Scientist: The target is an acylphosphatase from Aquincola, possibly a single domain of it: MMMNLAAPVRPTPVLDDPPEHWCARVRGHLHGTGYCDACVQTARRIGLAGWARNRKDGSVEVALHGSVAQLLEMRRWLADGPALAEVRSIEWRQVSCTASTSSRFERRLMV

The starting binder is a nanobody of 119 residues, numbered sequentially along the chain: QVQLAETGGGLVQPGGARTLSCAASESISRIGAMGWYRQAPGKPRELVAEIISKDKTSYGDSLKGRFTISRDNAANTVNLQMNNLAPEDTALYYCNAILRLGRGLYRYWGQGTQVTVSS

How does it sit?

Colleague: Every structure and binding effect discussed here is computed, not measured. The binder's CDR2 lies against a target helix: E50 and K56 form salt bridges with the target's R75 and D80, and I52 rests on R75 and R76. Binder residues L47, S58, Y59 and D61 meet the target's strands around W92. CDR3 residues 105 to 108 follow the target from P11 to V14, with the binder's R107 reaching the acidic D17 and E20.

Scientist: What happens with E50L+L105V?

Colleague: The pair scores far below the starting design. The binder's E50 paired with the target's R75, and L105 held the target's V14 through a backbone hydrogen bond and side-chain contact. The variant has no reliable pose. Leucine cannot supply glutamate's charge, but this trial cannot separate the two substitutions.

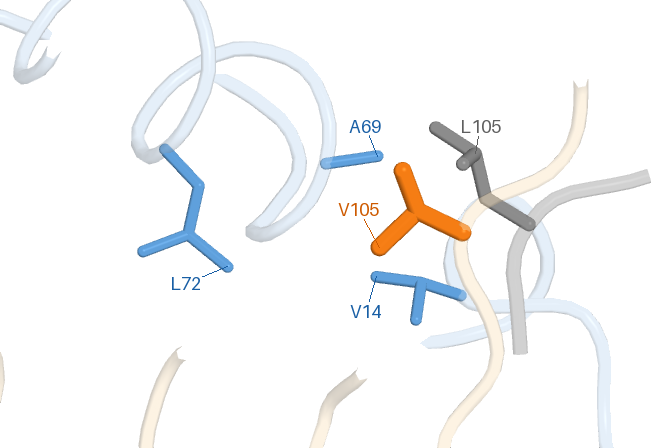
L105V near target V14, A69 and L72, with the old side chain gray, the new one orange and target residues blue. Throughout, dashed lines are the polar contacts of just the one model drawn; only those that persist from model to model count as bonds in the text.

Scientist: And Y59W, in CDR2?

Colleague: It is predicted to impair binding, and the pose becomes uncertain. The binder's Y59 bonded to the target's W92 backbone to backbone. Tryptophan could do that too, so the contacts do not explain the loss.

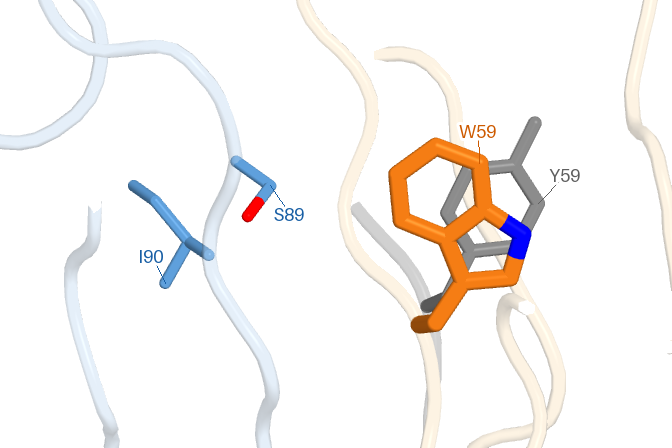
Y59W beside target S89 and I90.

Scientist: How about E50R+Y108L?

Colleague: That is predicted to be strongly deleterious, leaving no dependable placement. Arginine would put a positive charge where glutamate paired with the target's R75, while leucine replaces the CDR3 ring that lay on the target's P11. Repulsion is plausible, though either change could contribute.

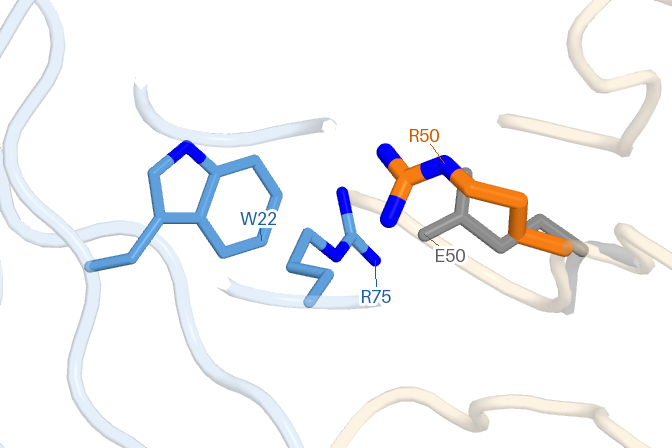
E50R laid onto the earlier design's pose, with target W22 and R75.

Scientist: What does I52L+I98S do?

Colleague: It is expected to reduce affinity sharply. The binder's I52 lay against the target's R75 and R76, and I98 in CDR3 grazed its V14, V68 and L72. No trustworthy pose remains. Serine removes hydrophobic bulk and leucine moves a branch, but their effects cannot be told apart.

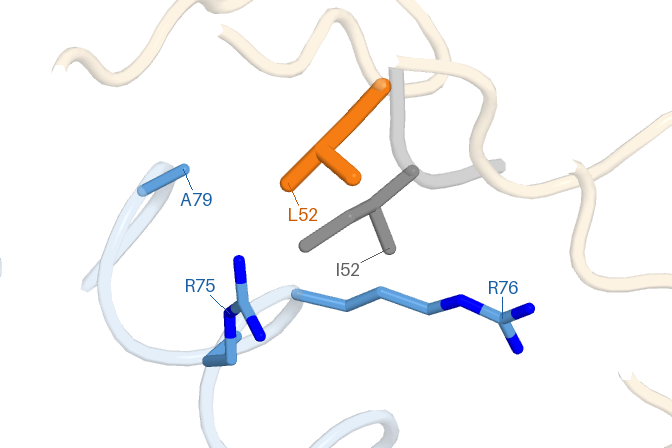
I52L with target R75, R76 and A79.

Scientist: And Y106L, in CDR3?

Colleague: This is predicted to be neutral, so it is not kept. Tyrosine covered the target's P11, T12 and P13, and leucine still covers both prolines. A nonpolar surface seems sufficient there, even without a ring.

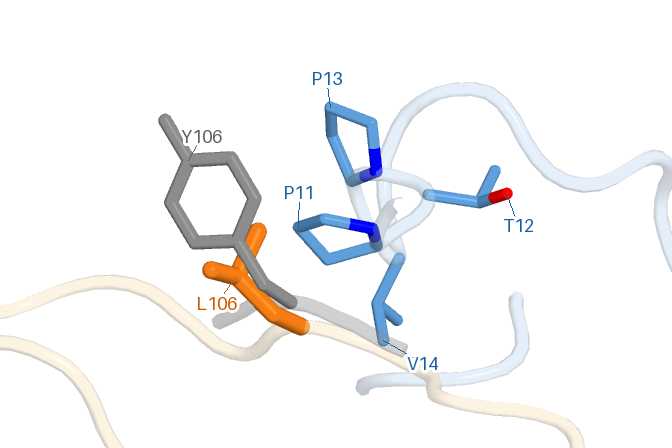
Y106L against target P11, T12, P13 and V14.

Scientist: What about L105V alone?

Colleague: It scores level with the starting design, which stays. The pose shifts, and valine gives up the target's V14 for A69. The binder's I98 settles onto the target's V68, while R107 loses the target's D17 and approaches the like-charged R75. This tolerance suggests that E50L was the main problem in the earlier pair.

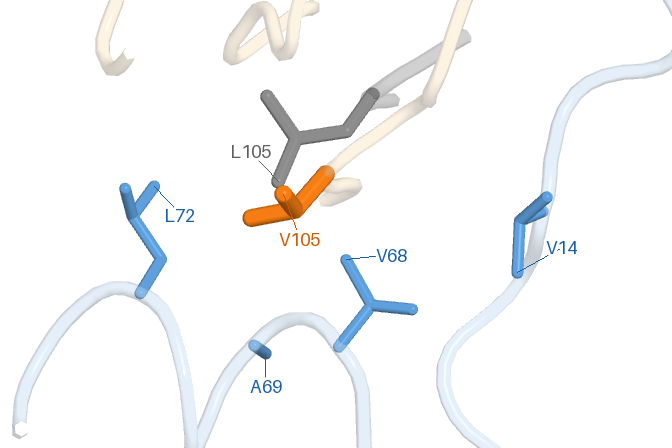
L105V among target V14, V68, A69 and L72.

Scientist: How does R107Q fare?

Colleague: It is predicted to be highly damaging. The binder's R107 made a backbone hydrogen bond with the target's T12 and salt bridges with D17 and E20, and the variant cannot be placed with confidence. Glutamine is shorter and uncharged, so this acidic patch probably needs arginine's charge, reach or both.

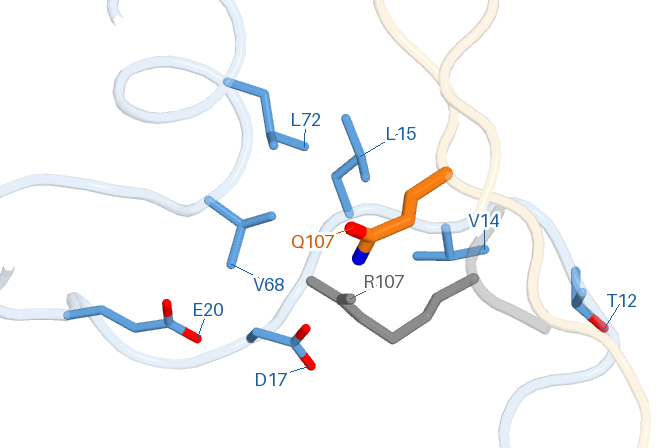
R107Q with target T12, V14, L15, D17, E20, V68 and L72.

Scientist: And G32F+I98L, in CDR1 and CDR3?

Colleague: Together they score far below the starting design, with no settled pose. The binder's G32 only brushed the target's R76, as I98 did V14, V68 and L72. A ring replacing glycine might crowd the interface or strain the loop, but I98L could also be responsible.

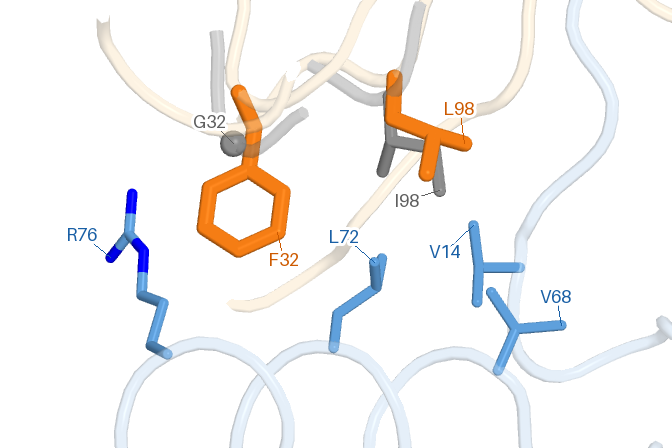
G32F+I98L near target V14, V68, L72 and R76.

Scientist: What does I52T give?

Colleague: A large predicted loss: it scores far below the starting design, and its position on the target is unresolved. Isoleucine rested on the target's R75 and R76, whose side chains have long nonpolar stems. The smaller, more polar threonine presumably covers them poorly.

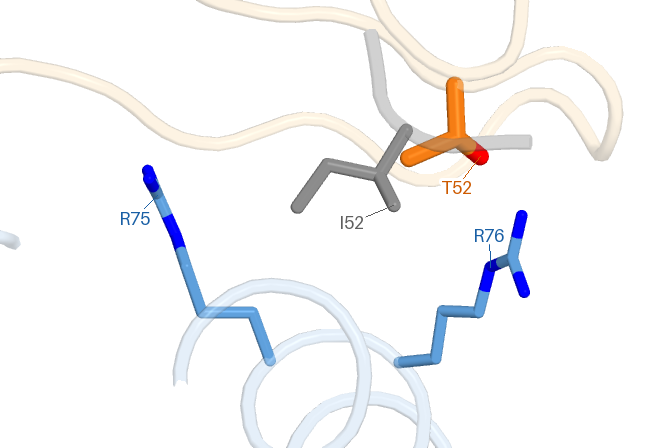
I52T laid onto the earlier design's pose, with target R75 and R76.

Scientist: And Y59S?

Colleague: Serine is predicted to be deleterious, again without a reliable pose. As with tryptophan, the backbone bond to the target's W92 offers no explanation. Since both larger and smaller replacements lose ground, tyrosine may help hold this part of the binder in shape.

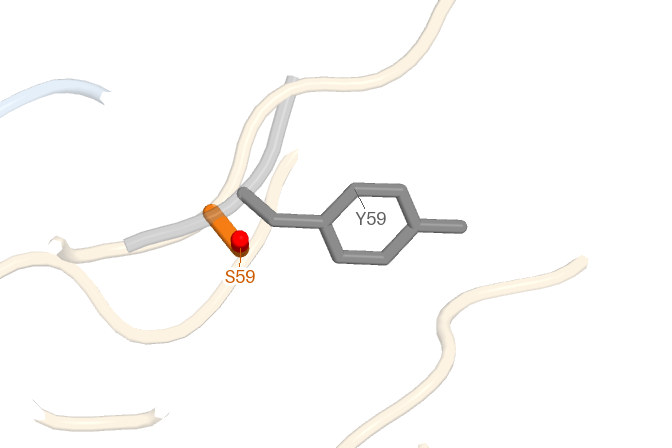
Y59S, with no target residue close enough to be drawn.

Scientist: What about E50I+R107K?

Colleague: These are predicted to impair binding severely, and no convincing pose emerges. Isoleucine cannot form a salt bridge with the target's R75. Lysine keeps the charge that met the target's D17 and E20, but lacks arginine's broad hydrogen-bonding tip. The pairing leaves open whether lysine alone would serve.

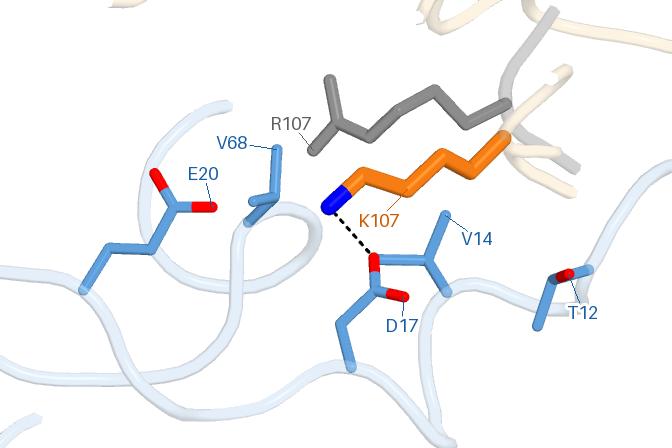
R107K with target T12, V14, D17, E20 and V68.

Scientist: How does S53F+L105F compare?

Colleague: It is predicted to be tolerated, with no real gain, so the starting design remains the best design so far. In CDR2, F53 trades serine's hydrogen bond to the target's R76 for packing against L72 and R76. F105 leaves the target's V14 for L72, and the binder's D61 stops resting on the target's W92. New nonpolar contact may simply offset what is lost.

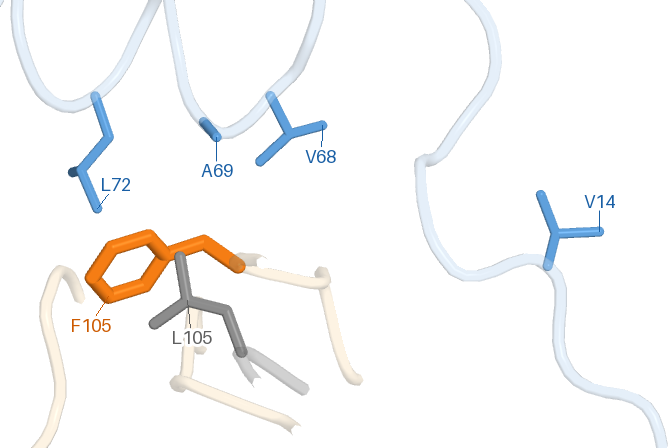
L105F with target V14, V68, A69 and L72.

Scientist: And S58F, in CDR2?

Colleague: It is predicted to improve binding and becomes the best design so far. Serine made a hydrogen bond to the target's W92, whereas phenylalanine lies against R75, I90 and W92, spanning helix and strand. The pose shifts: the binder's L105 gains the target's A69, D61 loses its backbone bond and packing with the target's W92, and R107 loses the target's D17. Burying a ring on this largely nonpolar surface apparently outweighs those losses.

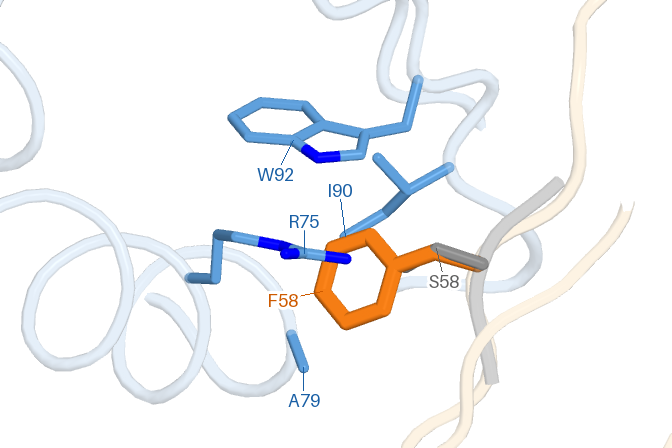
S58F against target R75, A79, I90 and W92.

Scientist: With F58 in place, what does E50R+I52E do?

Colleague: It scores far below the best design so far, and the pose is no longer reliable. The binder's E50 paired with the target's R75, while I52 lay on L72 and R75 in the shifted pose. Arginine would face a like charge, and glutamate would bring a charge onto a nonpolar contact. Either could be costly.

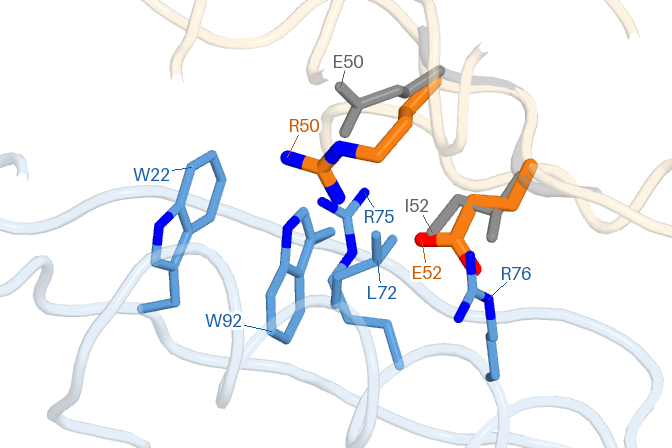
E50R+I52E laid onto the earlier design's pose, with target W22, L72, R75, R76 and W92.

Scientist: And I52L+R103G?

Colleague: This pair is expected to enhance affinity greatly, and it joins S58F in the best design so far. Residue 52 moves from the target's L72 and R75 to R75 and R76. Residue 103, in CDR3, makes no lasting target contact as either arginine or glycine. The binder's F58 gains the target's A79, Y106 gains P11 and R107 recovers its salt bridge to D17, while L105 leaves A69. Leucine may fit the helix better, or glycine may let the loop settle; neither can take the credit alone. The earlier loss with I52L came alongside I98S and without F58.

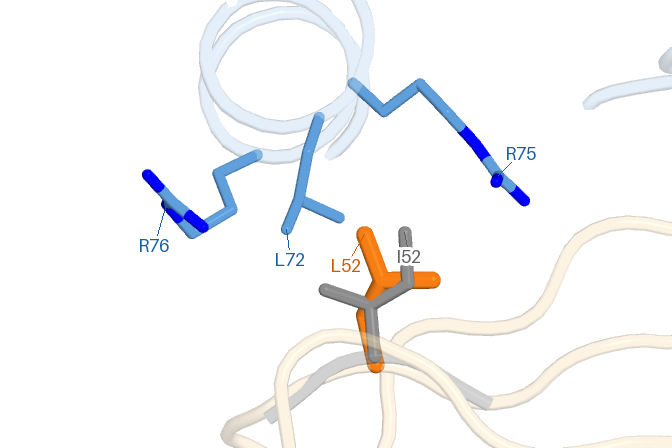
I52L with target L72, R75 and R76.

Scientist: What about I98V+L105W?

Colleague: It is predicted to be very damaging relative to the best design so far. Yet W105 keeps leucine's backbone bond and packing with the target's V14, and V98 still grazes the target's V14 and L72, losing only a faint touch on V68. These small contact changes do not account for so large a drop.

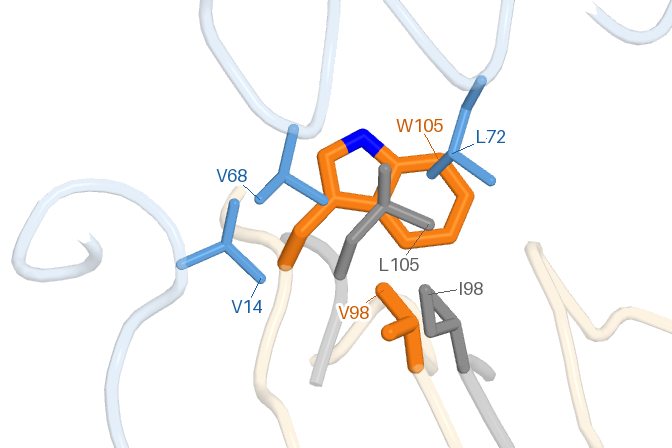
I98V+L105W near target V14, V68 and L72.

Scientist: Which design comes out best overall?

Colleague: The one carrying I52L+S58F+R103G, which scores far above the start and has a confidently predicted interface: QVQLAETGGGLVQPGGARTLSCAASESISRIGAMGWYRQAPGKPRELVAEILSKDKTFYGDSLKGRFTISRDNAANTVNLQMNNLAPEDTALYYCNAILRLGGGLYRYWGQGTQVTVSS

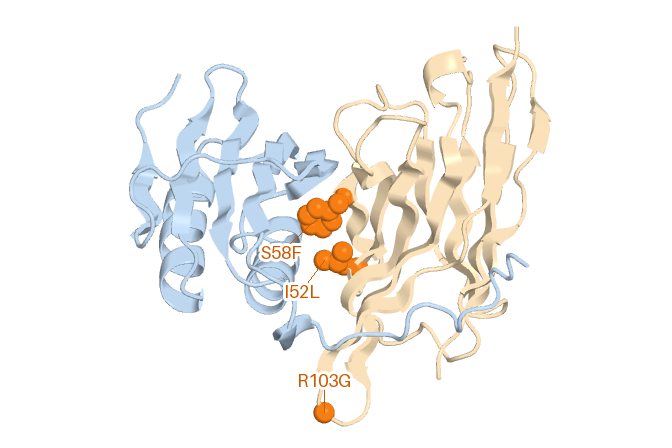
The final complex, with the target pale blue, the binder pale orange and the side chains that differ from the start as orange spheres.

Scientist: So what does this target want from a binder?

Colleague: The predictions favor an aromatic ring at binder position 58, against the target's R75, A79, I90 and W92, and an aliphatic side chain at 52, over R75 and R76. Leucine at 52 with glycine at 103 does best, though only as a tested pair.

Around that core, they favor complementary charges: the binder's E50 with the target's R75, K56 with D80, D61 with R93, and R107 with D17. Of these, only R107 is tested alone, although every variant replacing E50 scores far lower. Tyrosine is preferred at binder position 59, whose backbone pairs with the target's I90 and W92, while the binder's L47 covers the target's W22 and W92. Along the target's P11 to V14, binder positions 105 and 106 accept some nonpolar alternatives without gain.

The predictions argue against losing the charge at binder positions 50 or 107, putting a polar residue at 52, or replacing Y59. Changes to the binder's I98 also call for caution, since every pair including one fares much worse despite its slight contact with the target.